Stepwise mutation of a nanobody against a four helix bundle protein

The starting design was a nanobody (VHH) of 125 residues, modelled against a four helix bundle protein from Planctomycetota. All structures here, and all gains, losses and neutral results, were computed rather than measured.

Target sequence: MVKSHEELEVWQKAIDLVDSAYGIAVGLPDQERFGLISQLQRAAVSVPANIAEGAGRDSTKEFLRHLSIARGSLAEVSTFFVIIERRGYASPETLNAARALLDQVGRLLSGLQRYLRKKLDKA

Starting nanobody: DVQLVESGGGLVQPGGSLRLSCAASGFTVRSYVTGWFRQAPGKEREFIGAISSGRGSTYYADSEQGRFTISRDNSKNTLYLQMNSLRPEDTAVYYCAKIPFIIGDEVDPEQVGYWGQGTLVTVSS

Predicted complex (target, then binder):
């Protein structure tokens, strides 16, 4: 088991993604307060929250289950960035840095999931 | 840009001691899991141990028998491996690594995202 979720690079980068998403949310128009702003912030926070919850569980199956939820939330964040771009709410340059963080979190999630699946198959 | 540079390798007699250093840049050693691996000639890279983020809990591979100590100096952003009571079978290239996760007491080299170039340690009469 992981001694602390704070040791996981994927969790650390997911926190960076939250910061980036909140920065983008500040630039959205007030009319989106209960729409895209709320949805983006919820999805972004859900990524590291589920990683942390899964890491606190006693079983590999439970960890994988929460990582699957985190990946779903990551996909939601990606989708909201597409919507924000098409609405013209943020420049492609502004979103590019956040998308790089998305890619990094995705790769780190995949590496951790692959390891845990191997561990589960051997058990 | 993440970089890891090992130093301090060399020739040492059996029973001797050696301290390896790993200077890190592009990240802070306090904030990430870092550790040491080695690769003996003709063998796979094997995990020695790691030091965790934050307060610096240490992990050692089961094969280590208390002869090696991992530490770090956060002010110099440097990781260390103190090796004592060296034996000829400790001859290997020693690598520093930034490790994305440790689960249990096993770290597969394929998990490692960033490696140093390595420093050669030769233990010979």
């Amino acid at each position: 088991m992981v001694k602390s979720h704070e040791e996981l690079e994927v969790w650390q980068k997911a926190i960076d993604l939250v910061d980036s998403a909140y920065g983008i949310a500040v630039g959205l128009p007030d009319q989106e307060r209960f729409g895209l702003i709320s949805q983006l912030q919820r999805a972004a926070v859900s990524v590291p929250a589920n990683i942390a919850e899964g890491a606190g569980r006693d079983s590999t199956k439970e960890f994988l289950r929460h990582l699957s939820i985190a990946r779903g939330s990551l996909a939601e964040v990606s989708t909201f960035f597409v919507i924000i771009e098409r609405r013209g709410y943020a420049s492609p340059e502004t979103l590019n840095a956040a998308r790089a963080l998305l890619d990094q979190v995705g790769r780190l999630l995949s590496g951790l999931q692959r390891y845990l699946r191997k561990k589960l198959d051997k058990a | 840009d993440v970089q890891l540079v090992e130093s301090g390798g060399g020739l040492v007699q059996p029973g001797g001691s050696l301290r390896l250093s790993c200077a890190a840049s592009g990240f802070t050693v306090r904030s990430y899991v870092t550790g040491w691996f080695r690769q003996a000639p003709g063998k796979e890279r094997e995990f020695i141990g790691a030091i965790s983020s934050g307060r610096g809990s240490t992990y050692y591979a089961d094969s280590e028998q208390g002869r090696f100590t991992i530490s770090r100096d956060n002010s110099k952003n440097t990781l260390y491996l103190q090796m004592n009571s060296l034996r000829p079978e400790d001859t290997a290239v020693y690598y520093c690594a930034k490790i994305p996760f440790i689960i249990g007491d096993e770290v597969d080299p394929e998990q490692v995202g960033y490696w140093g170039q390595g420093t050669l340690v030769t233990v010979s009469s």

Residues are numbered sequentially along each chain, without an antibody scheme. Near the target's N-terminus, the nanobody's CDR1 and CDR2 loops placed S31 against target Q12, Y32 against target E9 and Q12, V33 and S52 against target E7, and Y59 against target K3. In CDR3, K98 formed a salt bridge with target E9, and P100 shared a backbone hydrogen bond with it. On the target's C-terminal helix, binder F101, I103 and Q111 gathered around target Y115, while binder E110 paired with target K118.

Each step made one mutation in the current lead, the best nanobody up to that point. Only improvements were carried forward.

1. The V33→Y variant had poorer predicted binding. Valine had rested against target E7, and with tyrosine the complex could not be modelled reliably. The ring was probably too large for this space.

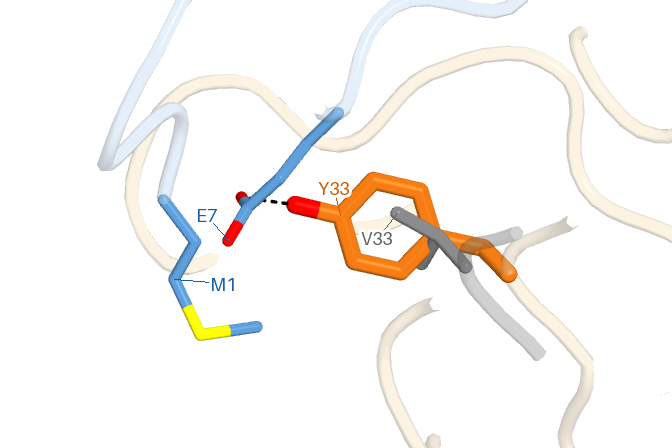
V33→Y with target M1 and E7; close-ups show the old side chain in gray, the new one in orange and target residues in blue. Each close-up shows one of several predicted models, with close polar atoms joined by dashes; the discussion ignores those that don't recur across predictions.

2. The Y59→Q variant showed essentially unchanged computed binding to the target. Tyrosine had leaned on target K3, whereas glutamine found no lasting partner, and binder I103 also lost some contact. The ring's packing appeared dispensable at this stage.

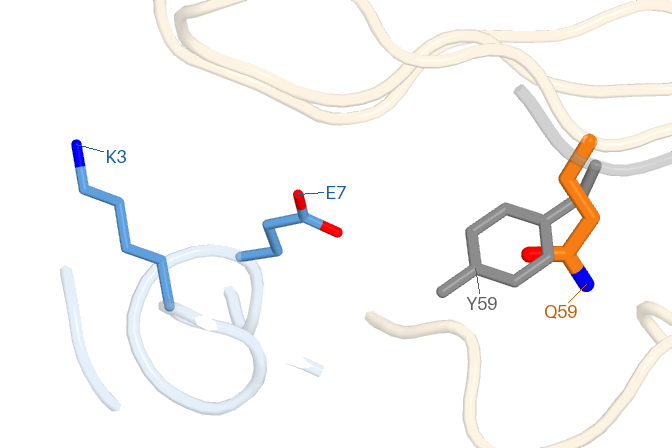
Y59→Q with target K3 and E7.

3. P100→Q was predicted to be affinity-neutral. The hydrogen bond to target E9 survived, as a main-chain bond can when side chains change. Glutamine also reached target L108, and binder Q111 replaced I103 in hydrogen bonding to target Y115, with no net benefit.

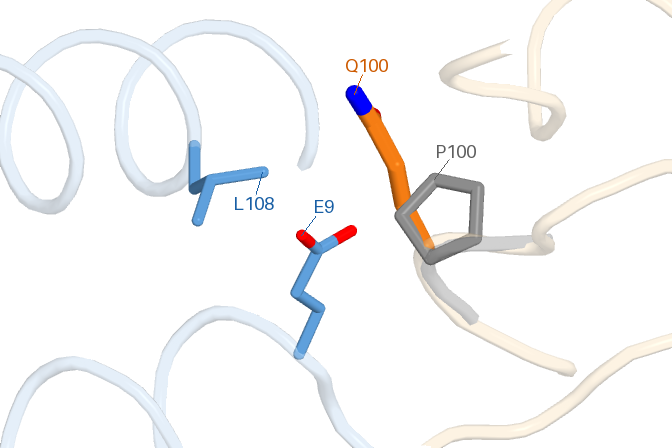
P100→Q with target E9 and L108.

4. With F101→Y, the modelled association seemed to deteriorate sharply. Phenylalanine had nestled against target G111, L112 and Y115, but the variant had no dependable placement. Tyrosine adds only a hydroxyl, which suggests a snug, nonpolar site unable to accommodate it.

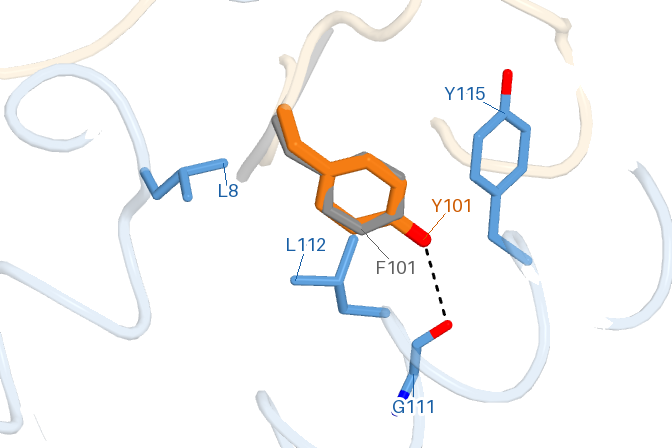
F101→Y with target L8, G111, L112 and Y115.

5. The S53→K variant was predicted to bind far more poorly. Serine had only grazed target E6, E7 and Q12, and lysine left the binding arrangement uncertain. Although glutamates attract positive charge, the long side chain may have had no room.

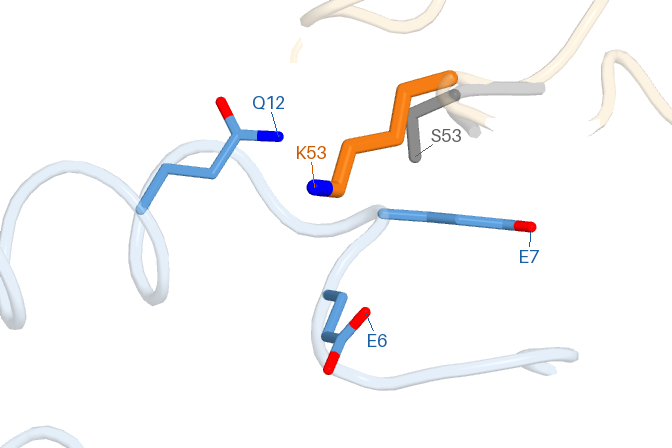
S53→K with target E6, E7 and Q12.

6. The G104→D variant showed greatly improved predicted binding and became the current lead. Glycine had scarcely reached target M1. Aspartate hydrogen bonded to the backbone of M1 through both its main chain and its side chain, and formed a salt bridge with target K119. Other contacts shifted too, including a new hydrogen bond from binder S53 to the backbone of target E6. Linking the two ends of the target plausibly drove the gain.

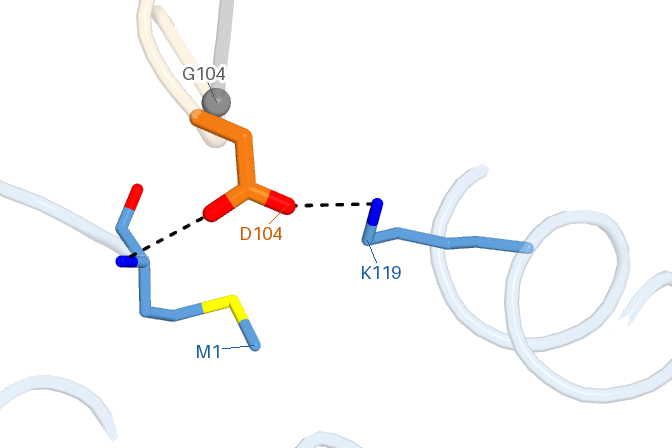
G104→D with target M1 and K119.

7. S31→T was computed to be affinity-neutral. Both residues made a backbone hydrogen bond to target Q12, so the extra methyl group probably had little to offer. Binder Y32 lost its packing against target K13 without evident cost.

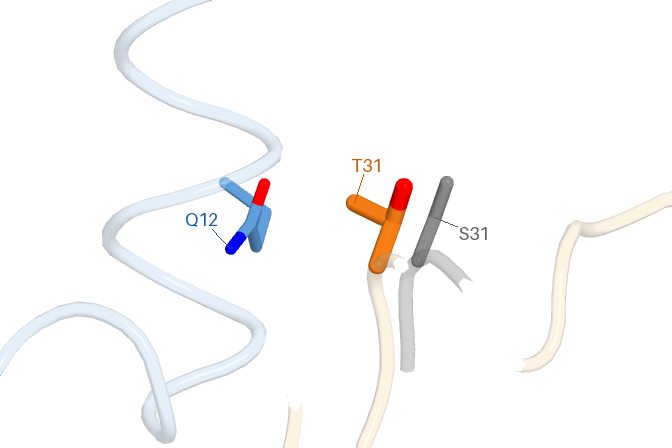
S31→T with target Q12.

8. With S57→R, the modelled association seemed to improve, and the mutation joined D104 in the current lead. Serine had made no consistent contact, while arginine lay against target K3 and formed a salt bridge with target E7. Its reach and charge apparently outweighed the loss of contact between binder Y32 and target K13.

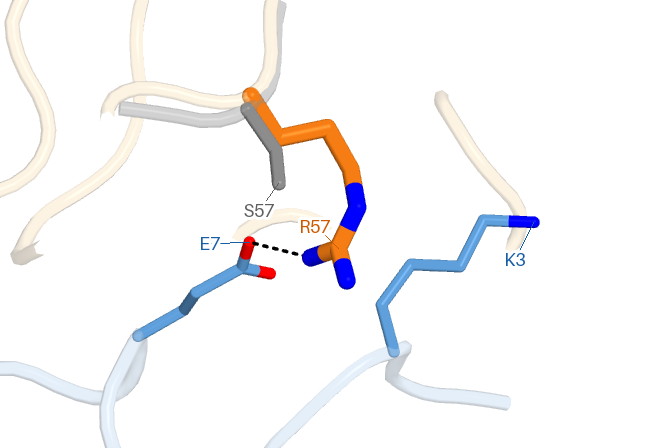
S57→R with target K3 and E7.

9. The P100→D variant had much poorer predicted binding. Like glutamine earlier, aspartate kept the backbone bond to target E9 and touched target L108, but it also set a negative charge beside E9. Binder D104 lost its hydrogen bonds to target M1 as well. Since uncharged glutamine had been tolerated, repulsion was the likelier cause than the removal of proline.

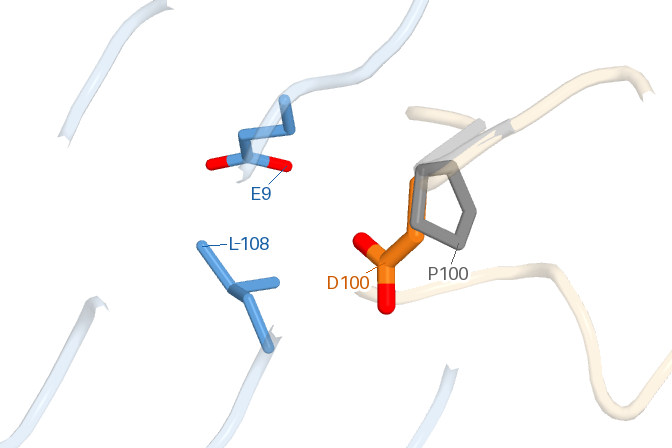
P100→D with target E9 and L108.

10. The I103→T variant showed severely reduced computed binding. Isoleucine had lain against target Y115, L116 and K119, whereas threonine yielded no trustworthy model of the complex. A smaller, polar side chain presumably covered this largely hydrophobic surface badly.

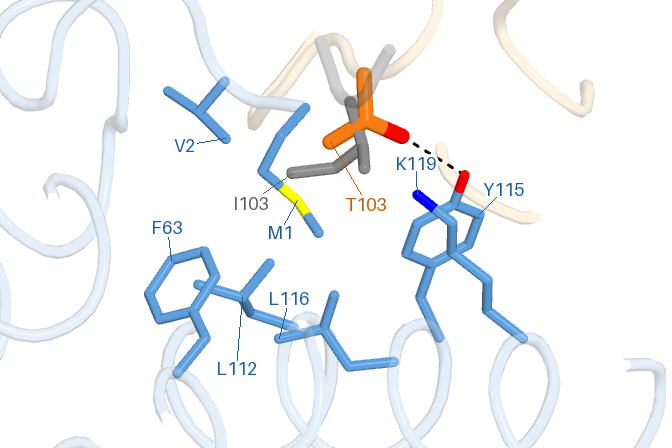
I103→T with target residues including L112, Y115, L116 and K119.

11. The prediction for S52→G was affinity-neutral. Serine had packed against and hydrogen bonded to target E7, which glycine hardly touched, and binder R57 lost its salt bridge there. Renewed contact between binder Y32 and target K13 may have compensated.

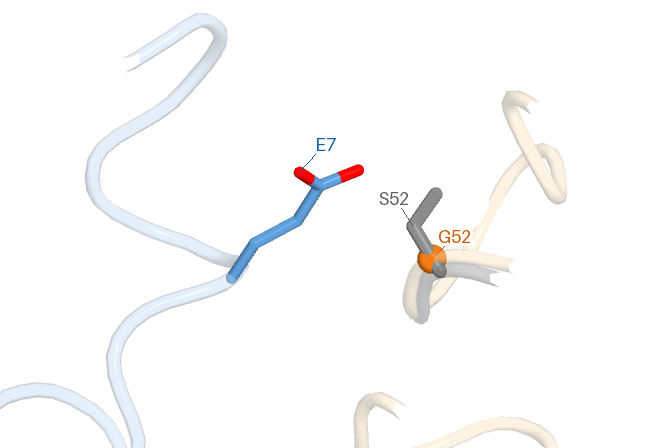
S52→G with target E7.

12. With D104→W, the modelled association seemed to weaken. Tryptophan kept the main-chain bond to target M1 and spread across target M1, Y115 and K119, but gave up aspartate's side-chain hydrogen bond and salt bridge. Those polar interactions appeared to be worth more than broader packing.

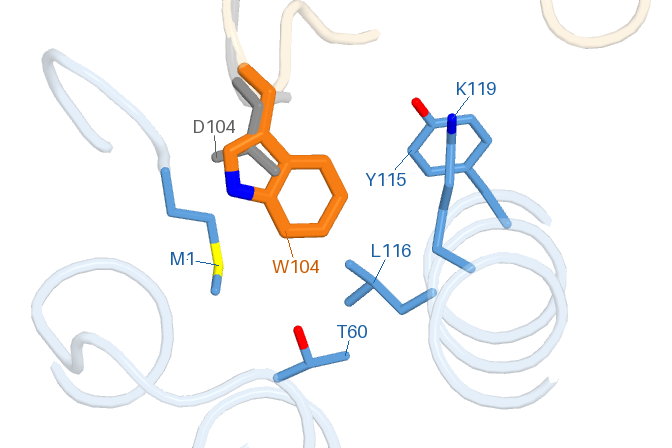
D104→W with target residues including M1, Y115 and K119.

13. The I102→V variant was predicted to bind more poorly. Both residues merely brushed target M1 and V2, and binder Y32 even gained a hydrogen bond to target K13. The contacts did not account for this result.

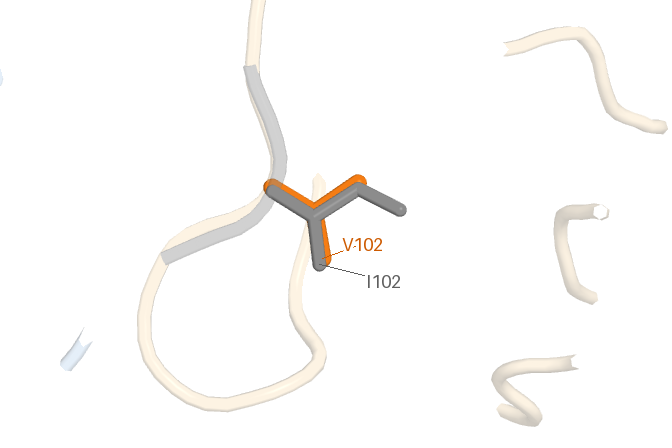
I102→V, with no target residue near enough to be drawn.

14. The K98→H variant showed reduced computed binding to the target. Histidine still touched target E9 but lacked lysine's salt bridge, and binder D108 lost contact with target Y115. Being shorter and mostly uncharged at neutral pH, histidine was probably an inferior partner for the glutamate.

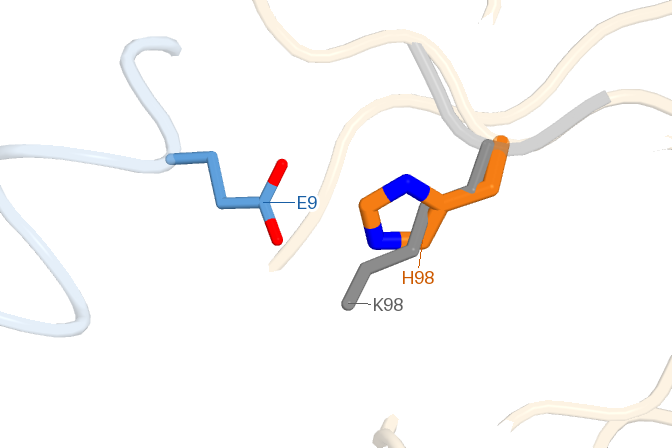
K98→H with target E9.

15. V33→T was estimated computationally to be affinity-neutral. Threonine met target E7 more lightly than valine had, while binder Y32 and S53 gained hydrogen bonds to target K13 and Q12, respectively. Taken with the tyrosine result, this suggested that size mattered more than polarity here.

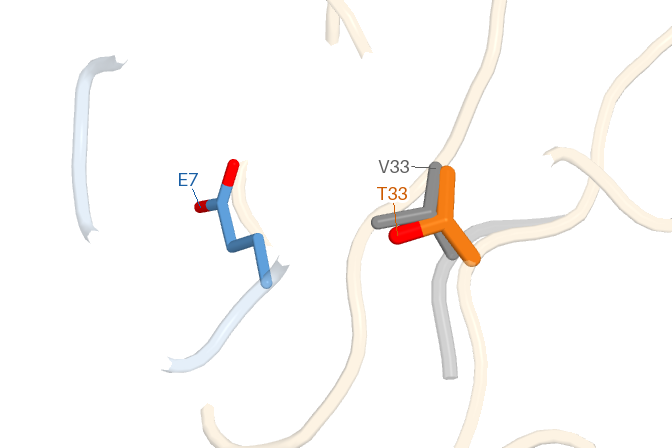
V33→T with target E7.

16. With Y32→W, the predicted association seemed to deteriorate. Tryptophan retained tyrosine's packing against target E9 and Q12 and added target K13, but binder Q111 came away from target Y115. The larger ring may have disturbed how the nanobody sat.

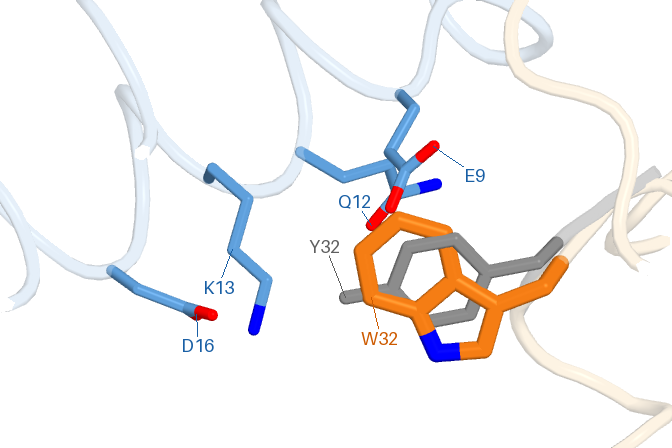
Y32→W with target E9, Q12, K13 and D16.

17. The S53→P variant had better predicted binding and became the current lead. Serine's hydrogen bond to the backbone of target E6 gave way to proline packing against target E7. Binder S52 lost its hydrogen bond to E7, and binder D108 its contact with target Y115. Compact, rigid proline may have steadied the loop while fitting where lysine could not.

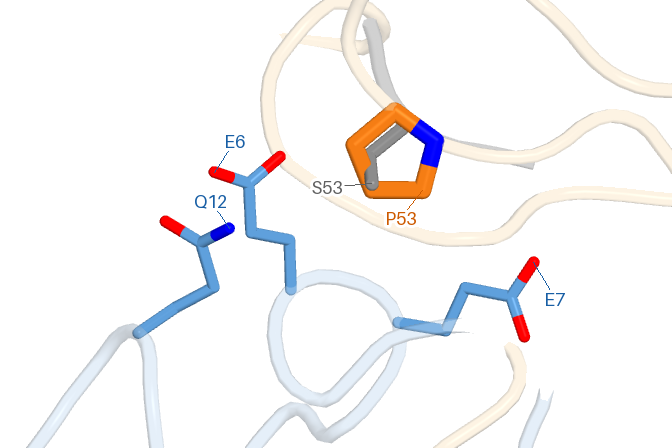
S53→P with target E6, E7 and Q12.

The best design overall combined S53→P, S57→R and G104→D, and was predicted to bind far better than the start. In its confidently modelled interface, binder D105 formed a salt bridge with target K3, and binder Y59 hydrogen bonded to target E7. Binder R57 still lay against K3 but no longer bridged to E7, so its value may have rested on reach as much as charge.

Final nanobody: DVQLVESGGGLVQPGGSLRLSCAASGFTVRSYVTGWFRQAPGKEREFIGAISPGRGRTYYADSEQGRFTISRDNSKNTLYLQMNSLRPEDTAVYYCAKIPFIIDDEVDPEQVGYWGQGTLVTVSS

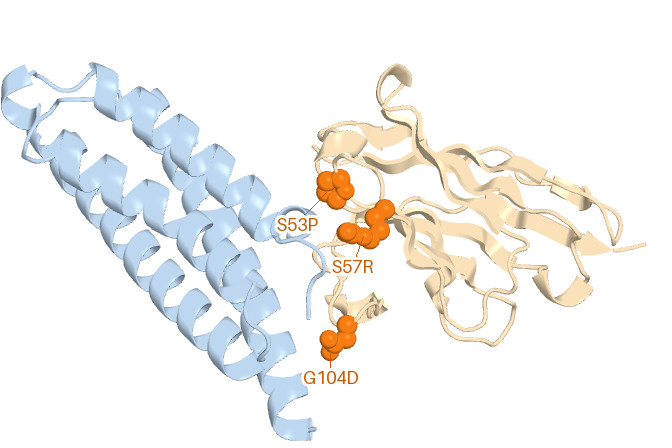
The whole final complex, with the target in pale blue, the binder in pale orange and side chains that differ from the start as orange spheres.

For this target, the predictions favor a binder that covers the C-terminal helix around target Y115 with hydrophobic F101 and I103, and links target M1 and K119 through aspartate at 104. They also favor keeping binder I102, for reasons that remain unclear. Beside target E9, they prefer lysine at binder position 98 and tyrosine at 32. Around target K3 and E7, they prefer a small side chain at binder position 33, proline at 53 and the long arginine at 57, while positions 31, 52 and 59 tolerated the changes tried.

The predictions argue against added polarity at binder positions 101 and 103, negative charge at 100, loss of the positive charge at 98, and bulkier side chains at 32, 33 and 104 or a long one at 53.